# A nanobody against peptide deformylase

Our starting design is a nanobody modelled against peptide deformylase from Pediococcus pentosaceus, with its CDR3 loop supplying most of the interface.

Target: MIKMNDITRDGNPVLRKRAEKLTFPLDPKYLKVADEMMEYLKNSQDPAIAEKYHLRAGVGLAAPQIGLSIQMASVLVPGPDNTIDLEETLVNPVIVSQSVQIAALEEGEGCLSVDKDVPGYVPRHDRITVRYQTLDGEEKTIKLRDYPAIVCQHEIDHLKGTLFYDHINKENPLDIEDNAILIG

Starting nanobody: EVQLVESGGGVVQPGGSLRLSCAASGFTFSTSNSYWYRQAAGIERELIAAIDSYDDTSYVDSVKGRFTISRDNSENTMYLQMNSLRAEDTGLYYCATLRYYGPSGPLFYWGQGTLVTVSS

Computed backbone of the complex, before any changes:
């Protein structure tokens, strides 16, 4: 069971490394890690469990954030009425297509590994196509837009050693393309 | 802080019309996915209309053609125009918005509700 003390914090070199690509079949320990990563996201989004264990809510978790320099990230994006807009664990993900159209979260981004708020717009591609492998090694492609696309770009960045605030304009944090879509 | 305040509910005869308003503060409707829900006595709250940041709208079948969701970005207000009202439309109407925070997750915000009673 992953808890806040298991989350790697900014300053730890593992967050700045390029993570290792995984080969198949996966070592059983990584299947267990995948289950624990998705369990964290589910627990963090359950108000009772999150309060009890003092978990920060999250919609994405990359393996470097639990100290493992491997190309694995889990995403769990809830939708309205207790629906799920996206639930996937992405192994060896690659963005194979991306829009010219830029989007950003109106409220900015945050990260389980960054304890302080870092205000500012994080420019992302509004639409992406991600190619990845499932835990069984099956190759899949998904097309994403808006919030799920932003979440996946954030998590894939972790696998490259990039943190969200790397994208923020340090001199003028609210500077972004005039035609960017702000998602609130 | 995010707040939603509904108004415009009341008593109306079958076949009548009402326009509900939802005034927002702490965010803008133009960047949000927003919703109208209703709750009849003894029934779970149901989604009846939605509008996204692209102005795309959707409706539950029971209100299609009778209800229209819209927003006025200059007043930061969302509306539900309800026409051809029926007794089964009676209930407490809520506006709601889903705000996206990354990566902490989306949060759903609710108004307090406005009562609509359809009776002769």
């Amino acid at each position: 069971m992953i808890k806040m003390n298991d989350i790697t914090r900014d300053g730890n070199p593992v967050l700045r490394k390029r993570a290792e690509k995984l080969t198949f079949p996966l070592d059983p320990k990584y299947l267990k890690v995948a289950d624990e990563m998705m369990e964290y996201l589910k627990n963090s989004q359950d108000p009772a469990i999150a309060e009890k264990y003092h978990l920060r809510a999250g919609v994405g978790l990359a393996a470097p954030q639990i100290g493992l320099s491997i190309q694995m990230a889990s995403v769990l994006v809830p939708g309205p009425d207790n629906t799920i807009d996206l639930e996937e664990t992405l192994v060896n993900p690659v963005i194979v297509s991306q829009s010219v159209q830029i989007a950003a979260l109106e409220e900015g981004e945050g990260c389980l590994s960054v304890d302080k708020d870092v205000p500012g717009y994080v420019p992302r591609h509004d639409r992406i196509t991600v190619r990845y492998q499932t835990l069984d090694g099956e190759e899949k492609t998904i097309k994403l837009r808006d919030y799920p696309a932003i979440v996946c770009q954030h998590e894939i960045d972790h696998l490259k050693g990039t943190l969200f605030y790397d994208h923020i304009n340090k001199e003028n944090p609210l500077d972004i393309e005039d035609n960017a879509i702000l998602i609130g | 802080e995010v707040q939603l305040v509904e108004s415009g509910g009341g008593v109306v005869q079958p076949g009548g019309s009402l326009r509900l308003s939802c005034a927002a503060s702490g965010f803008t409707f133009s960047t949000s996915n927003s919703y109208w829900y209703r709750q009849a006595a003894g029934i779970e709250r149901e989604l009846i209309a939605a509008i996204d940041s692209y102005d795309d709208t959707s409706y539950v079948d029971s209100v299609k053609g009778r209800f229209t969701i819209s927003r006025d970005n200059s007043e930061n207000t969302m509306y539900l125009q309800m026409n051809s009202l029926r007794a089964e439309d009676t209930g407490l109407y809520y506006c709601a918005t889903l705000r996206y925070y990354g990566p902490s997750g989306p949060l759903f915000y609710w108004g307090q509700g406005t009562l609509v009673t359809v009776s002769s």

We number each chain sequentially, without an antibody scheme. CDR3, from Arg99 to Pro106, lies across the target's Tyr147 and its loops around Val59 and Gly110. On the flanks, the binder's Thr31, Tyr37 and Tyr54 hydrogen-bond to the target's Glu106, Asp81 and Arg145, respectively.

All structures and outcomes here are computed, and none has been checked by experiment. We compare each mutant with the reference, meaning the best design so far.

## The aromatic pair in CDR3

Let's begin with S32T and Y100N. Ser32, in CDR1, only grazes the target's Gly184, while Tyr100 rests against target residues Tyr147, Ile183 and Gly184. The result is a large predicted loss. The mutant cannot be placed reliably, so we have no new contacts to read. A small amide may be a poor substitute for the ring, though Ser32 changes too.

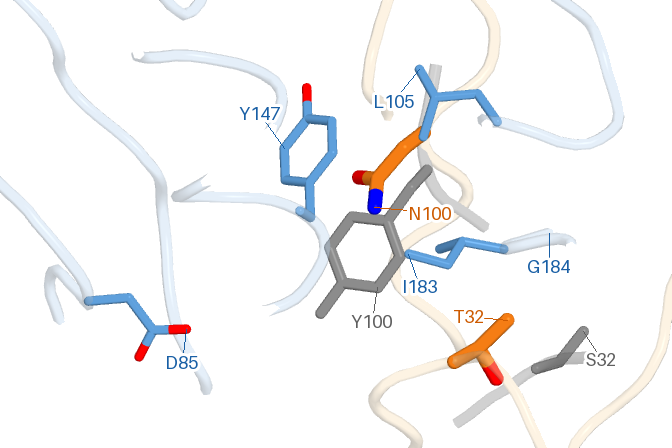
Y100N and S32T near target Tyr147, Ile183 and Gly184, with old side chains gray, new ones orange and target residues blue. In every panel, a dashed line is a polar contact in that particular model; the text goes by what most predictions agree on, which may be fewer bonds.

Next we combine Y54S, Y100H and Y101F. Besides Tyr100, this involves CDR2's Tyr54, which hydrogen-bonds to target Arg145 and Asp146, and Tyr101, which leans on target Glu107 and bonds through its backbone to Tyr147. This mutant comes out far behind in the prediction. Its position is uncertain, and we cannot divide the blame among the tyrosines.

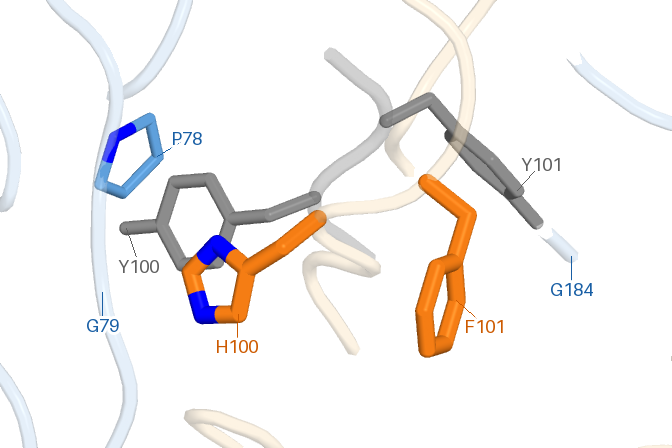
Y100H and Y101F near target Pro78, Gly79 and Gly184, with the old binder superposed on the new pose.

What about Y100V with Y101M, putting aliphatic side chains where the rings meet target Ile183 and Glu107? The pair is predicted to be severely damaging, again without a dependable pose. All these mutants lose Tyr100, which suggests that its broad ring matters, although none isolates it.

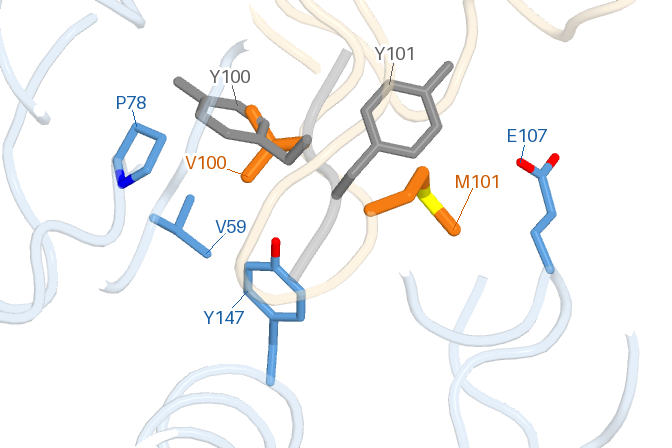
Y100V and Y101M near target Val59, Glu107 and Tyr147, with the old binder superposed on the new pose.

## The tip of CDR3 and its flanks

Now take D55G and P103V. Asp55, in CDR2, has no lasting target contact. Pro103 sits against the target's Gly110 and Cys111 and shares a backbone hydrogen bond with its Val59. We get a predicted loss, with no trustworthy placement. Valine's branching close to the backbone may fit this turn poorly, or glycine may loosen CDR2.

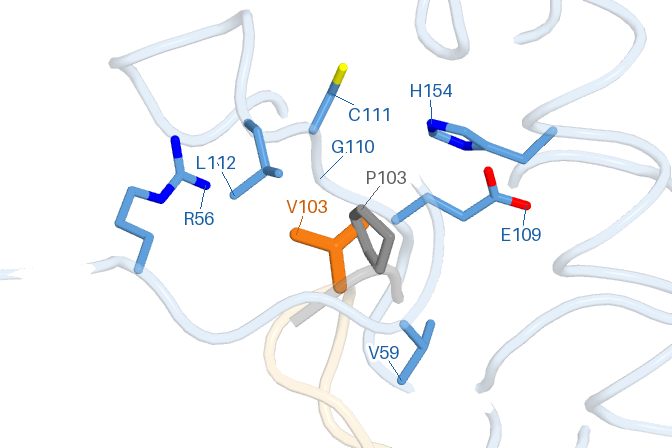
P103V among target Val59, Gly110, Cys111 and Leu112.

S32N and P103T change that same proline, along with the serine beside target Gly184. Here the predicted loss is large, and the pose is unresolved. Threonine branches like valine, so shape could be a shared problem, but we have no contacts to confirm it.

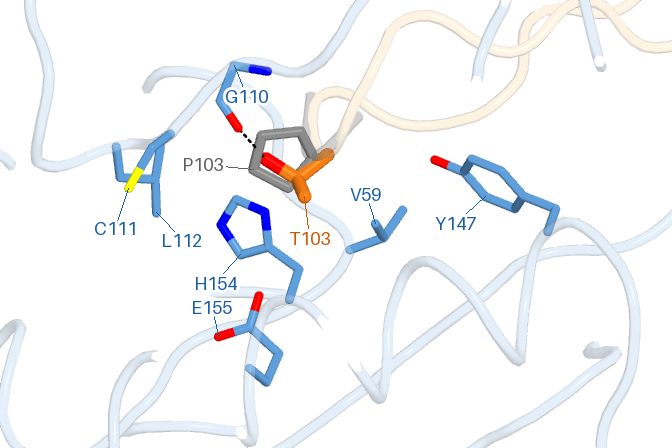
P103T among target Val59, Gly110, Cys111 and His154.

G102L and G105P replace the glycines around the tip. Gly102 bonds backbone to backbone with target Gly110, and Gly105 brushes target Val59 and Tyr147. The mutant comes out far ahead in the prediction and becomes the reference.

Leu102 keeps the backbone bond and adds packing against target Glu109 and His154. Pro105 settles against target Gln45, Ala57, Val59 and Pro78. Extra buried surface and a stiffer loop could both contribute, so the credit goes to the pair.

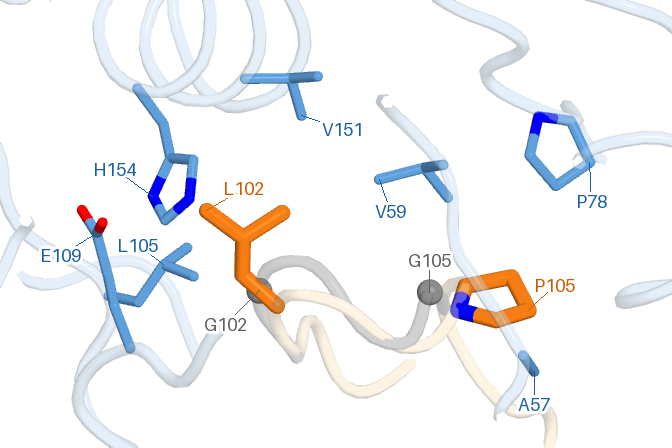
G102L and G105P with target Ala57, Val59, Pro78, Glu109 and His154.

On this background we try R99N and P106Y. Arg99 forms salt bridges with the target's Glu106 and Glu107, and Pro106 lies against its Pro78 and Tyr147. The prediction puts this mutant far behind, with no reliable complex to inspect. Losing the charge, or replacing a compact proline with a bulky ring, could be responsible.

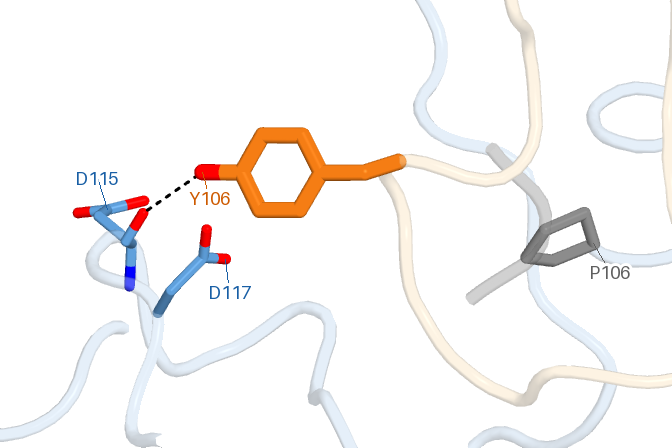
P106Y near target Asp115 and Asp117, with the old binder superposed on the new pose.

P103E and S104R bring charges to the tip. In the reference, Pro103 touches target Gly110, Cys111 and Leu112, and the backbone of Ser104 bonds to target Tyr147. This is predicted to be very damaging. Glu103 hydrogen-bonds to target Gly110, but Arg104 makes only glancing contact, and the backbone-to-backbone bonds with target Val59 and Gly110 disappear. The tip seems to seat less well.

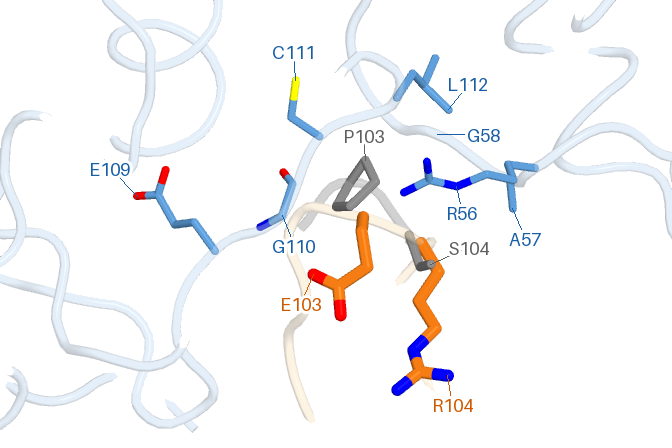
P103E and S104R with target Ala57, Gly110, Cys111 and Leu112.

Consider R99H with S104Y, altering the arginine that bridges the target's glutamates and the serine bonded to its Tyr147. The mutant comes out behind in the prediction. Tyr104 keeps the backbone bond and adds a hydrogen bond to target Arg56. His99, however, trades the salt bridges for a hydrogen bond to Glu107, and the binder's Thr31 loses hold of Glu106. A mostly neutral histidine probably serves this acidic patch less well.

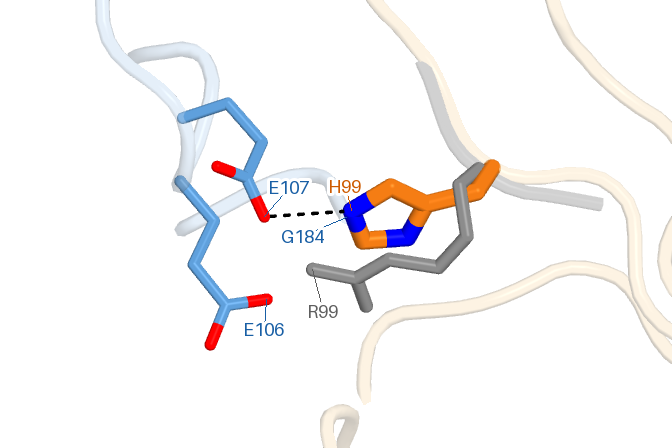
R99H with target Glu106, Glu107 and Gly184.

## CDR3 near the target's His154 and Gln45

Now we change a whole stretch: Y101R, L102G and P103L. Tyr101 contacts target Glu107, Leu102 covers target Glu109 and His154, and Pro103 lies along target Gly110 to Leu112. Together they give a predicted gain, and this mutant is our new reference.

Notice where the leucine goes. Leu103 takes over target Glu109 and His154 and also reaches the target's Val59, Leu105, Tyr147 and Val151. Gly102 bonds through its backbone to Tyr147, while Arg101 hardly meets Glu107. Leucine may fill this largely hydrophobic pocket better from position 103, though the mutations are not tested separately.

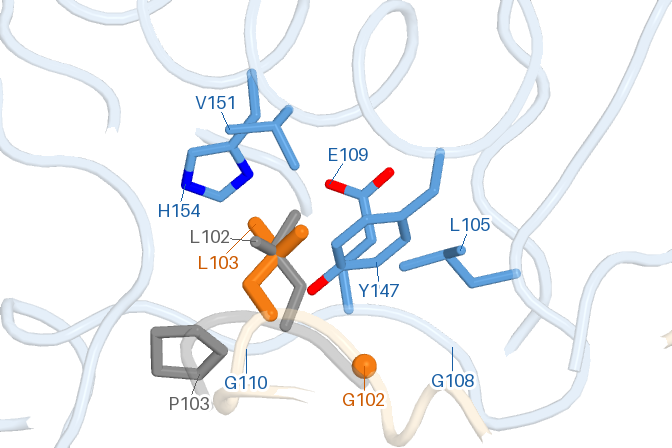
P103L and L102G with target Leu105, Glu109, Tyr147, Val151 and His154.

From there, R101Y restores tyrosine in place of the lightly engaged arginine, and P105R replaces the proline lying on target Gln45, Ala57, Gly58 and Val59. The combination is predicted to be advantageous, so both mutations join the reference.

Tyr101 has no steady contact, and Arg105 packs only against target Gln45, so their own contacts don't explain the gain. The loop may settle differently, since Leu103 gains a backbone bond to target Val59 and Pro106 now touches that valine.

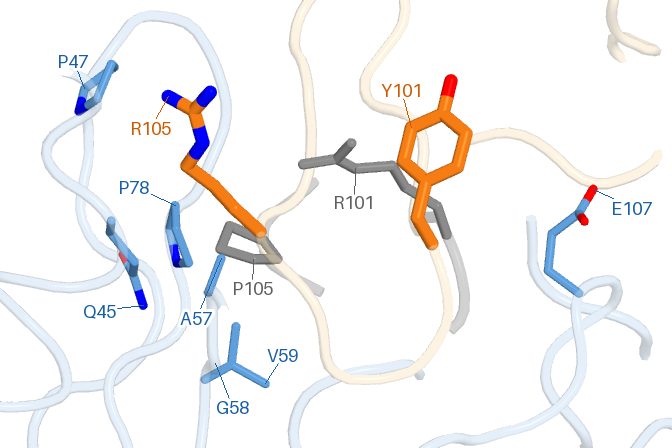
P105R and R101Y with target Gln45, Ala57, Val59 and Glu107.

## The acidic patch and the neighbouring pocket

S32T and R99K are conservative mutations. Ser32 still skims target Gly184, and Arg99 now pairs with target Glu106. They are predicted to be tolerated, with essentially no change, and we keep the existing reference. Thr32 stays peripheral, while Lys99 forms salt bridges with both Glu106 and Glu107. Positive charge seems to matter more here than arginine's particular shape.

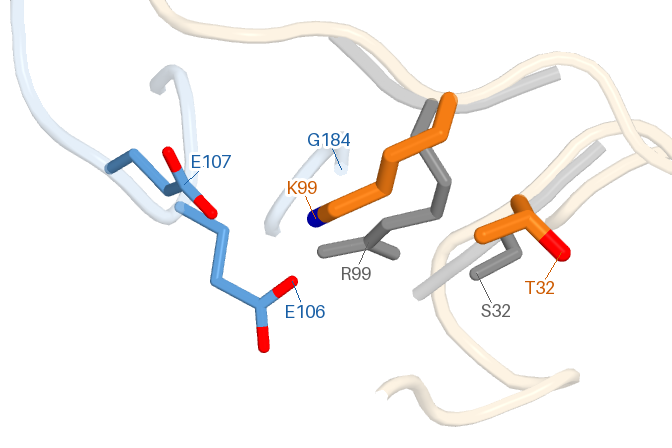
R99K and S32T with target Glu106, Glu107 and Gly184.

With L103H and R105E, we replace the leucine lying among target Val59, Glu109, Val151 and His154, and reverse the charge beside target Gln45. The outcome is a predicted loss. Glu105 still contacts Gln45 and adds Ala57, but His103 loses the pocket contacts and the backbone bond to Val59. A polar ring plausibly suits the pocket less well, though the charge reversal may contribute.

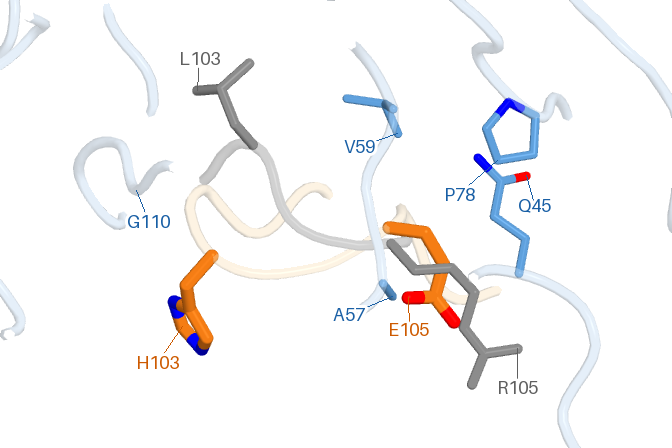
L103H and R105E near target Gln45, Ala57, Val59 and Gly110, with the old binder superposed on the new pose.

R99H and S104K change the partner of target Glu106 and a serine now only brushing target Ala57, Val59 and Tyr147. This mutant falls behind in the prediction. Lys104 is as loosely engaged as the serine, while His99 again offers a hydrogen bond to Glu107 and no salt bridge. That fits a preference for charge at position 99, without isolating it.

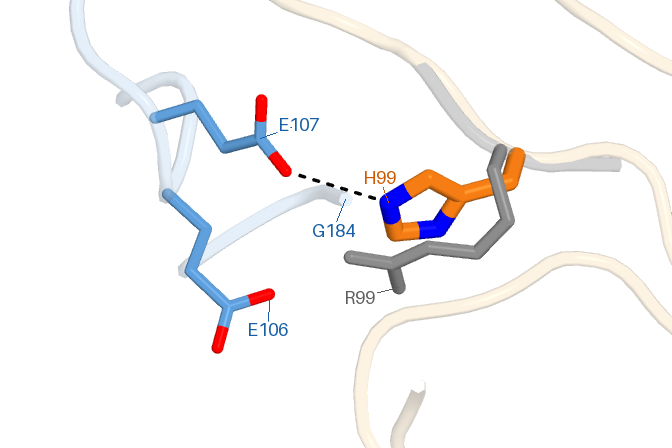
R99H beside target Glu106, Glu107 and Gly184.

## The interface as a whole

The best design is the reference reached with R101Y and P105R. It comes out far ahead of the start in the prediction, with a confidently modelled interface. Because positions 101 and 102 return to their starting residues, its net mutations are just P103L and G105R.

Final nanobody: EVQLVESGGGVVQPGGSLRLSCAASGFTFSTSNSYWYRQAAGIERELIAAIDSYDDTSYVDSVKGRFTISRDNSENTMYLQMNSLRAEDTGLYYCATLRYYGLSRPLFYWGQGTLVTVSS

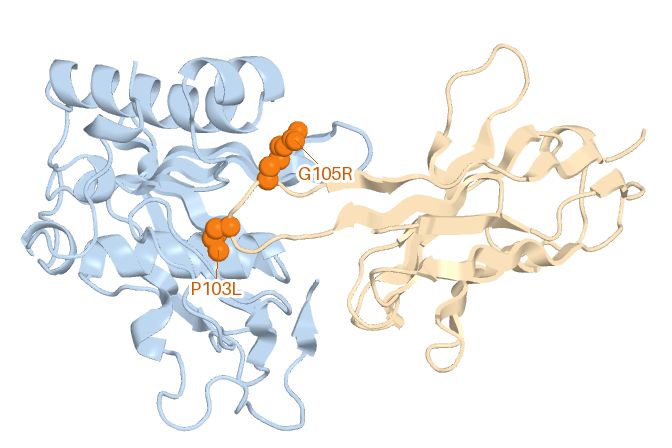
The final complex, with the target pale blue, the binder pale orange and side chains that differ from the start as orange spheres.

So what does this target want? The predictions favor a CDR3 that places leucine at 103 in the pocket formed by target Val59, Val151 and His154, with backbone bonds to Val59 and Tyr147. They favor arginine or lysine at 99, facing the target's glutamates, and keeping Tyr100 and Pro106 against its Tyr147. Positions 101 and 105 look more permissive, with tyrosine or arginine at the former and proline or arginine at the latter. Around the loop, the binder's Thr31, Tyr54 and Asp56 supply polar contacts, while Tyr35, Tyr37, Phe108 and Trp110 cover target Pro80 and Asp81.

Remembering that every mutation came with others, the predictions argue against removing the charge at 99, replacing the tyrosine at 100, or putting short branched, polar or acidic side chains at 103.